# Edits to a helical minibinder against a MoaD-related domain

Target sequence: MIPWQIEHRADGSPHVPIELRSVPLWLAESYLVKIGGDVIEKERLVRGDGWQARLTPGEPVHLGSLRIGRHYLDISGENEAVLEEVMSRLGIMLMRGGG

Starting binder, 94 residues: GEAELFRDLGAAARRLIARFRAEGETLAAIERLKSDHIAVVDRTEARLLAQVSGGQRLRSLMAFYGFTAPYHNQIESLSQAVRARERRRRGLRQ

This is the structural model for those sequences.
């Protein structure tokens, strides 16, 4: 399971920031759709019931001669329970032997 | 069983990659490859969950998503190559 933590914005709203390694934006999008999201902006913004996920392209990470893609995922929710439900489903798909 | 489902997914992914190459490795072809690969993965996961009960579901899903990783990495590598080639062909500047 990748590490994740619910954080709170200044207005008290909860969100989960996640760094994605070896997960392309198109694949992360497909996972978000699979858990009930609708694509609002291709490979950038997906919205579900009580939650919203924003995808941001990042710079690759170099590990010796290996180039690893790095992107960012930020999930905002109406409350912590919504985010915990989203992460209980999403975390399995993001759990990778290659990651 | 699980081994057969994984083998079938691998065979399907290889066929999709072969089709991508036969179609001329275009931007349109790579988008079709991504879309069809996602569909294969979703269908195979559904079949896996239909065969696995209770306490084995988490382990099986972890193995399944681990098994898919090399194929999505290969597809992403192909996607990056197509986009780089198309950018160069069009003379785009950054």
């Amino acid at each position: 399971m990748i590490p994740w933590q619910i954080e709170h914005r200044a207005d008290g709203s909860p969100h989960v920031p996640i760094e994605l390694r070896s997960v392309p934006l198109w694949l992360a999008e497909s996972y978000l759709v699979k858990i009930g999201g609708d694509v609002i902006e291709k490979e950038r913004l997906v919205r579900g019931d009580g939650w919203q996920a924003r995808l941001t392209p990042g710079e690759p990470v170099h590990l010796g001669s290996l180039r690893i893609g790095r992107h960012y995922l930020d999930i905002s929710g109406e409350n912590e329970a919504v985010l915990e439900e989203v992460m209980s489903r999403l975390g399995i798909m993001l759990m990778r032997g290659g990651g | 069983g699980e081994a057969e489902l994984f083998r079938d997914l691998g065979a399907a992914a290889r066929r999709l990659i072969a089709r991508f190459r036969a179609e001329g490795e275009t931007l349109a072809a790579i988008e079709r490859l991504k879309s069809d690969h996602i569909a294969v993965v979703d269908r195979t996961e559904a079949r896996l969950l239909a065969q696995v009960s209770g306490g084995q579901r988490l382990r099986s899903l972890m193995a399944f998503y681990g098994f898919t990783a090399p194929y999505h990495n290969q597809i992403e590598s192909l996607s990056q190559a197509v986009r780089a080639r198309e950018r160069r062909r069009r003379g785009l500047r950054q």

The target is a molybdopterin cofactor biosynthesis MoaD-related C-terminal domain-containing protein from the Terrabacteria group. At the site, binder helix 2 lies against target Trp26 and Ser30 and forms salt bridges with target Lys34 and Lys42. Binder helix 3 covers a largely hydrophobic surface that includes target Pro24, Trp26, Leu27, Tyr31, Ile92, Met93 and Met95.

All structures and binding effects here are computed and would need confirming by experiment. Each design is built on, and compared with, the best one so far, called the baseline. Edited residues always belong to the binder.

## 1. Phenylalanine in place of Leu58

This edit does essentially nothing to predicted binding. Both side chains rest against target Ile92, so the larger ring appears to fit without adding anything useful. Leucine stays.

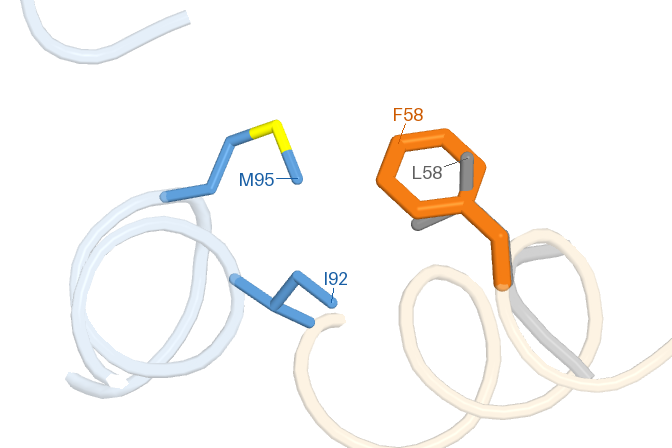
Leu58 (old, gray) and phenylalanine (new, orange), with target Ile92 and Met95 (blue). Dashes in these pictures mark polar contacts in a single prediction; a bond that most other predictions lack is treated as absent in the text.

## 2. Glutamine in place of Glu45, methionine in place of Glu76

The prediction classes this pair as strongly affinity-reducing. In the baseline, Glu45 forms a salt bridge with target Lys34, while Glu76 lies against target Pro24 and hydrogen-bonds to target Trp26. Glutamine lacks the charge and methionine is a poor hydrogen-bond acceptor. Either loss could matter, but the variant cannot be placed reliably on the target.

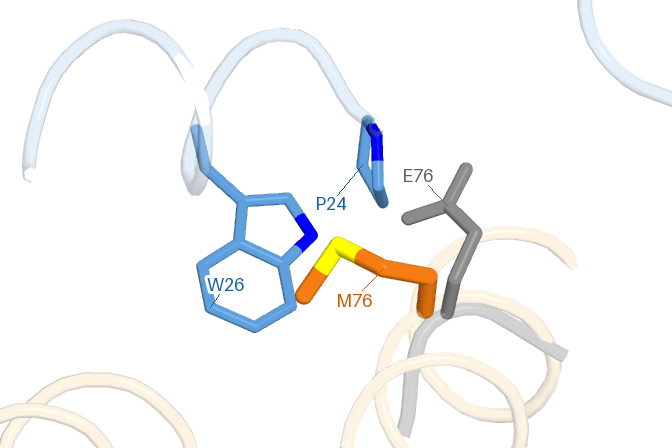
Methionine in place of Glu76, overlaid on the earlier pose, with target Pro24 and Trp26.

## 3. Phenylalanine in place of His37, alanine in place of Gln51

The computed outcome is a more stable complex. Neither original residue touches the target consistently, and neither does Ala51, but Phe37 now meets target Trp26. Extra packing on the indole ring is a plausible reason, although neither edit is tested alone. Both enter the baseline.

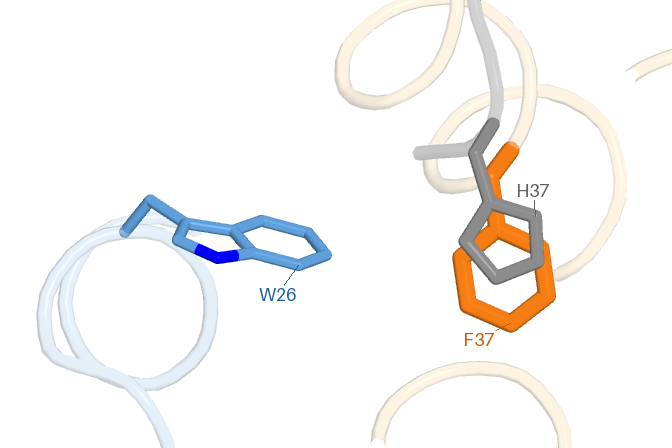
Phenylalanine in place of His37, with target Trp26.

## 4. Isoleucine in place of Glu76

This edit is expected to impair binding severely. Isoleucine still touches target Pro24 but cannot hydrogen-bond to target Trp26. Binder His72 also loses the bond it makes in this baseline to the backbone of target Ser22. Hydrophobic contact alone seems a poor substitute, so glutamate stays.

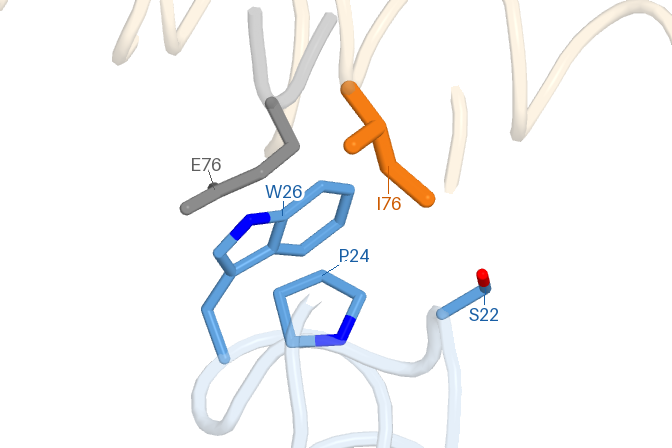
Isoleucine in place of Glu76, with target Ser22, Pro24 and Trp26.

## 5. Isoleucine in place of Tyr65, glycine in place of Glu76

Predicted affinity goes sharply down, and no trustworthy binding arrangement emerges. The edits remove both the ring that sits against target Tyr31 and Met93 and the carboxylate that bonds to target Trp26. This design cannot separate their costs.

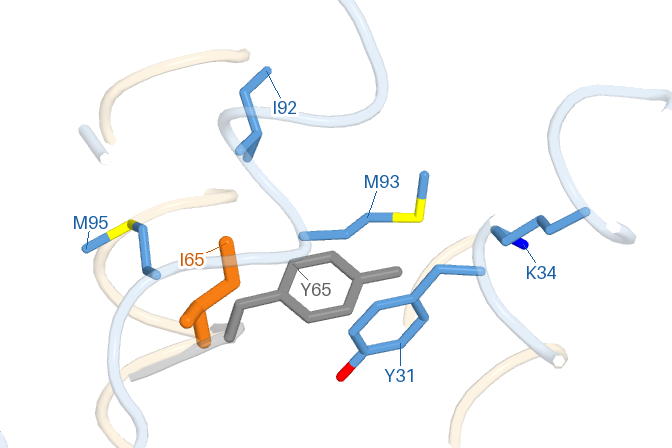
Isoleucine in place of Tyr65, overlaid on the earlier pose, with target Tyr31, Ile92, Met93 and Met95.

## 6. Alanine in place of Leu58, leucine in place of His72

Relative to the baseline, this variant greatly reduces predicted binding. Leu58 normally contacts target Ile92, while His72 touches target Leu27 and bonds to the target Ser22 backbone. Shortening one side chain and making the other nonpolar may loosen helix 3 at two points, but the new contacts are too uncertain to read.

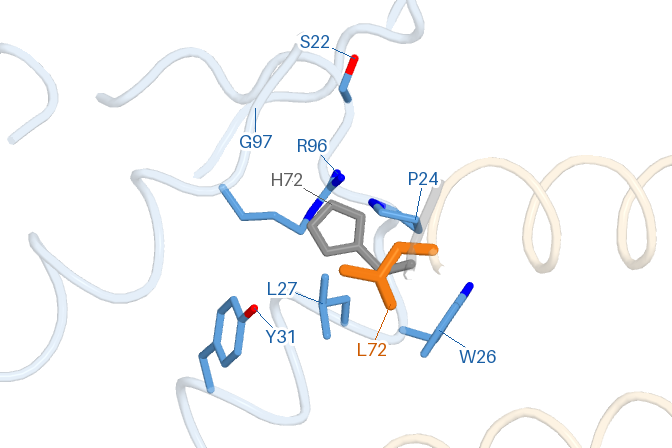
Leucine in place of His72, with target Ser22, Pro24, Trp26 and Leu27.

## 7. Isoleucine in place of Tyr65, serine in place of Pro70

This pair is modelled as affinity-reducing. The binder shifts, and position 65 trades target Tyr31 and Met93 for target Arg96. Binder Glu31 also ends up near target Glu43, where the like charges may repel. Position 70 has no lasting target contact either way, though replacing proline could alter the helix. Neither edit is kept.

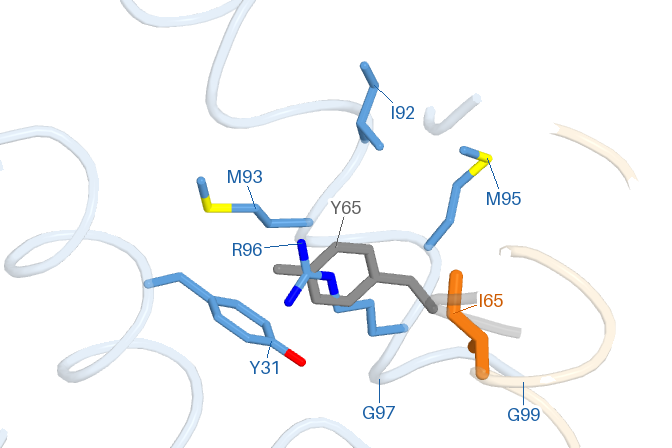
Isoleucine in place of Tyr65, with target Tyr31, Met93 and Arg96.

## 8. Tyrosine in place of Ile38

The predicted result is a much less stable complex, with no dependable placement of the binder. Ile38 fits against target Trp26 and Ser30, and that space is probably too tight for a tyrosine ring.

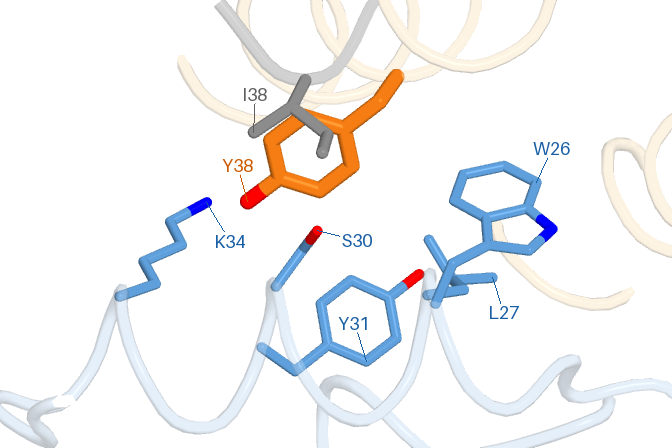
Tyrosine in place of Ile38, with target Trp26, Leu27 and Ser30.

## 9. Arginine in place of Leu92

This edit makes no appreciable difference to computed binding. Neither side chain engages the target from this spot near the binder's C-terminus, which likely explains the tolerance. The baseline is unchanged.

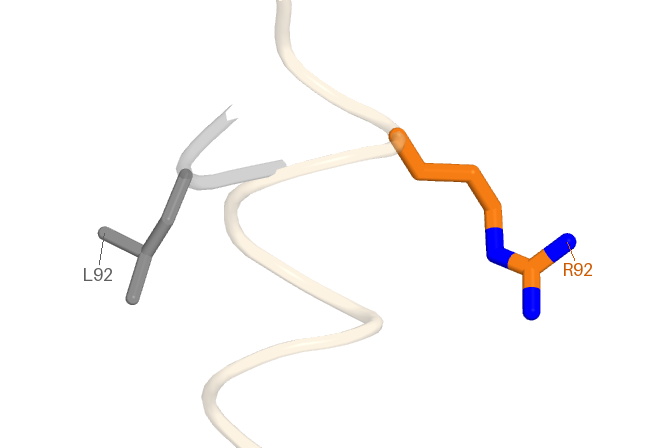
Arginine in place of Leu92, with the old binder overlaid on the new pose and no target residue nearby.

## 10. Valine in place of Glu76

Modelled affinity falls steeply, and the binder's position becomes uncertain. Like isoleucine, valine cannot accept a hydrogen bond from target Trp26. Both are also beta-branched, which may add a cost within a helix.

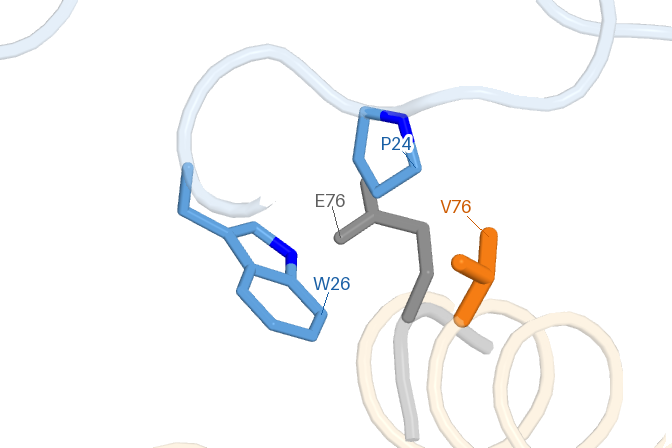
Valine in place of Glu76, with target Pro24 and Trp26.

## 11. Asparagine in place of Glu45

The effect on predicted binding is a large reduction, leaving no reliable model of the complex. Asparagine is shorter than glutamate and neutral, so it cannot preserve the salt bridge to target Lys34. Charge, reach or both appear to matter here.

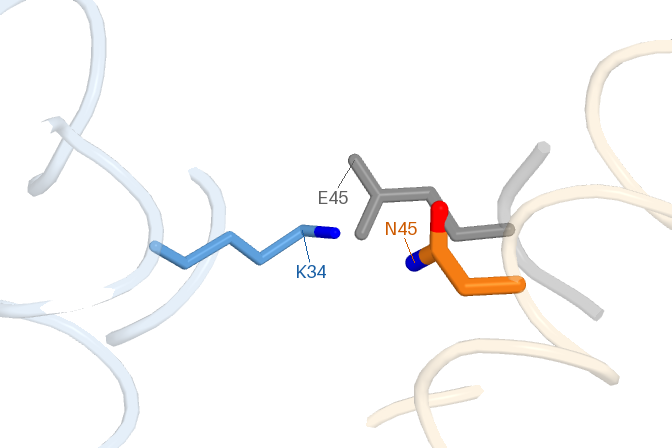
Asparagine in place of Glu45, with target Lys34.

## 12. Glycine in place of Glu76

The calculation classes this edit as strongly affinity-reducing and finds no convincing pose. Glycine offers no side chain to target Pro24 or Trp26, and it tends to loosen helices. Every replacement tried here removes the carboxylate, suggesting the lost hydrogen bond as a shared cause.

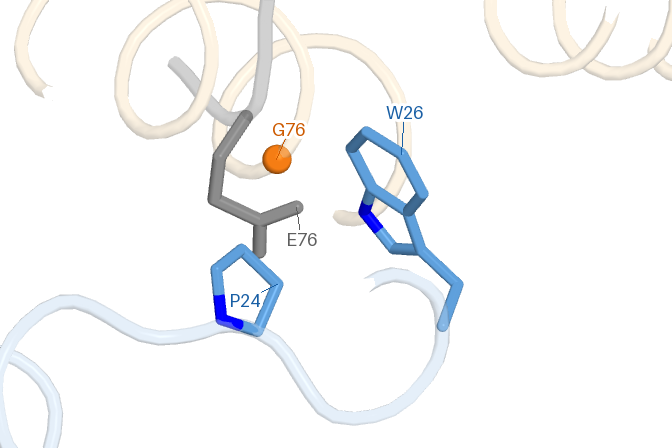
Glycine in place of Glu76, with target Pro24 and Trp26.

## 13. Proline in place of Ala69

This edit stabilizes the modelled complex. Ala69 only grazes target Arg96, and proline makes no persistent target contact, so the contacts do not explain the gain. An effect on backbone shape is possible. Pro69 joins the baseline.

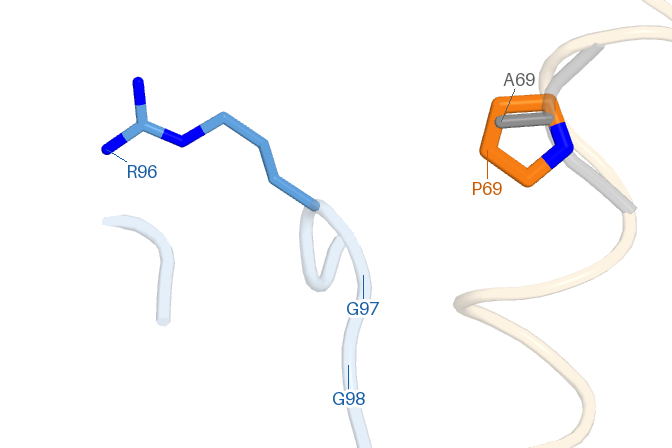
Proline in place of Ala69, with target Arg96, Gly97 and Gly98.

## 14. Proline in place of Ile38, alanine in place of His72

Together these are expected to weaken binding greatly. The binder adopts a different pose, in which position 38 has left target Trp26 and Ser30 and position 72 has left target Leu27. Proline may distort helix 2, but the pair does not establish what either edit does alone.

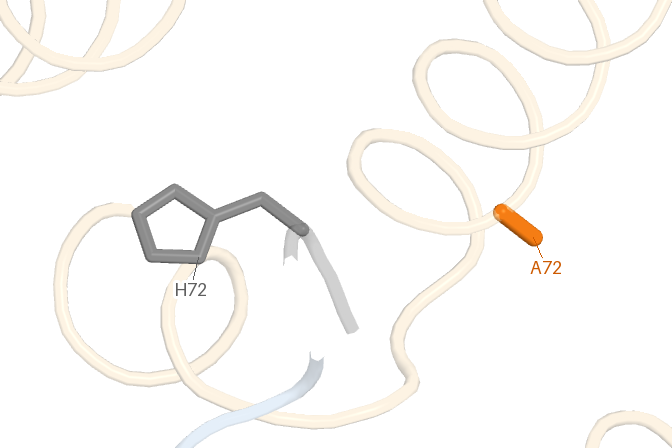
Alanine in place of His72, with the old binder overlaid on the new pose and no target residue nearby.

## 15. Histidine in place of Lys34, serine in place of Leu61

Predicted affinity stays about flat. Histidine keeps binder Lys34's contact with target Trp26 and adds a hydrogen bond to it, while position 61 only brushes target Ile92 before and after. The extra bond may be worth little, or the edits may offset each other. Neither is carried forward.

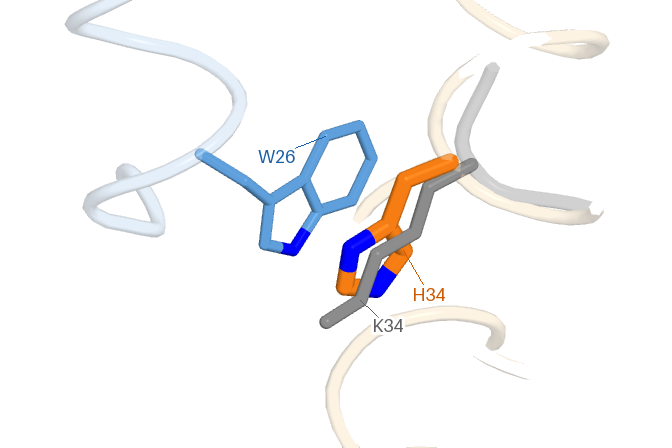
Histidine in place of binder Lys34, with target Trp26.

## 16. Arginine in place of His72

Compared with the baseline, this variant reduces predicted binding. Arginine retains histidine's contact with target Leu27, reaches target Pro24, and hydrogen-bonds to the target backbone at Ser22 and Met95. These contacts do not account for the decline, though confining a long, charged side chain may cost more than they return.

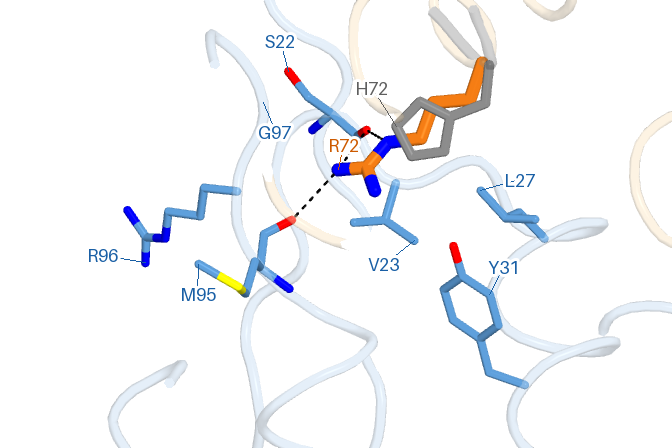
Arginine in place of His72, with target Ser22, Leu27 and Met95.

## 17. Valine in place of Thr68, alanine in place of His72

The prediction classes this pair as affinity-enhancing. Whereas Thr68 only skims target Tyr31, Val68 settles against target Leu27, previously His72's partner. Ala72 sits against target Pro24 and Trp26. Binder Asn73 gains contact with target Ser22 and Pro24, including a hydrogen bond to the Ser22 backbone.

The small alanine may let the helix sit closer while valine takes over covering target Leu27. The credit belongs to the pair, and both enter the baseline.

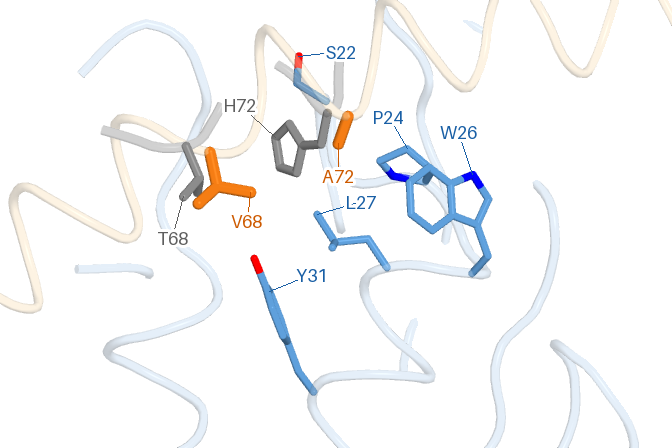
Alanine in place of His72 and valine in place of Thr68, with target Ser22, Pro24, Trp26, Leu27 and Tyr31.

## 18. Isoleucine in place of Tyr65

The computed outcome is a strongly destabilized complex. In this baseline, tyrosine spans target Tyr31, Ile92, Met93 and Met95, of which isoleucine reaches only Ile92 and Met93. Binder Val68 also loses target Leu27, and a new salt bridge from binder Lys34 to target Glu43 does not compensate. The patch seems to need the ring's breadth.

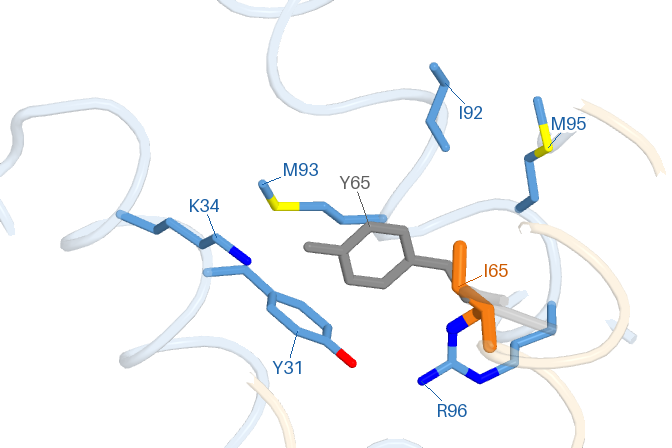
Isoleucine in place of Tyr65, with target Tyr31, Ile92, Met93 and Met95.

## 19. Valine in place of Ala72

This edit is predicted to impair binding badly. Valine keeps target Pro24 but exchanges target Trp26 for Leu27. Binder Val68 loses its own contact with target Leu27, and binder Asn73 loses both its packing and its hydrogen bond with target Ser22. The added bulk probably holds these neighbours off the surface, so alanine stays.

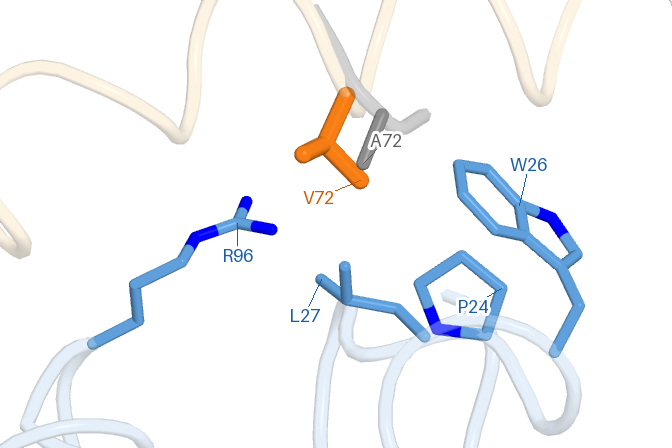
Valine in place of Ala72, with target Pro24, Trp26, Leu27 and Arg96.

## What this target wants from a binder

Design 17 is the best overall, with far better predicted binding than the start. It carries Phe37, Ala51, Val68, Pro69 and Ala72.

Final sequence: GEAELFRDLGAAARRLIARFRAEGETLAAIERLKSDFIAVVDRTEARLLAAVSGGQRLRSLMAFYGFVPPYANQIESLSQAVRARERRRRGLRQ

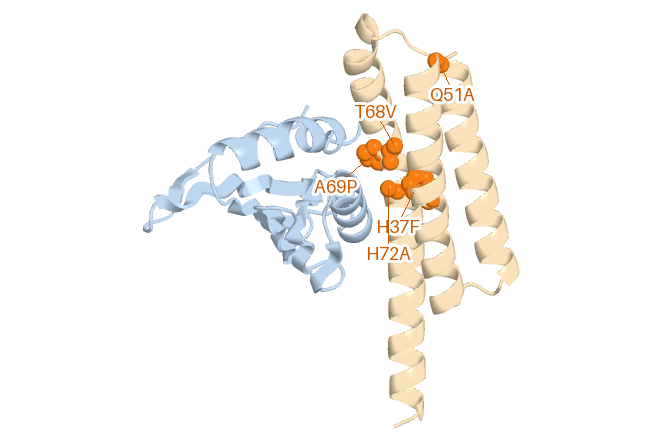
The final complex, with the target pale blue, the binder pale orange and side chains that differ from the start as orange spheres.

On binder helix 2, the predictions favor hydrophobic packing around target Trp26, supplied by Ile38 and by Phe37 (introduced together with Ala51). They also favor Glu45 paired with target Lys34. Binder Glu31 and Asp42 form further salt bridges, but their importance is untested.

On helix 3, they favor the broad ring of Tyr65 across the patch around target Tyr31 and Met93, and Glu76 as a hydrogen-bond acceptor for target Trp26. Between these anchors, they prefer Pro69 and the combination of hydrophobic Val68 with small Ala72, which appears to let binder Asn73 reach the target backbone.

The predictions argue against tyrosine or, less certainly, proline at binder position 38. They also disfavor a short neutral residue at 45, isoleucine at 65, valine or arginine at 72, and nonpolar residues or glycine at 76.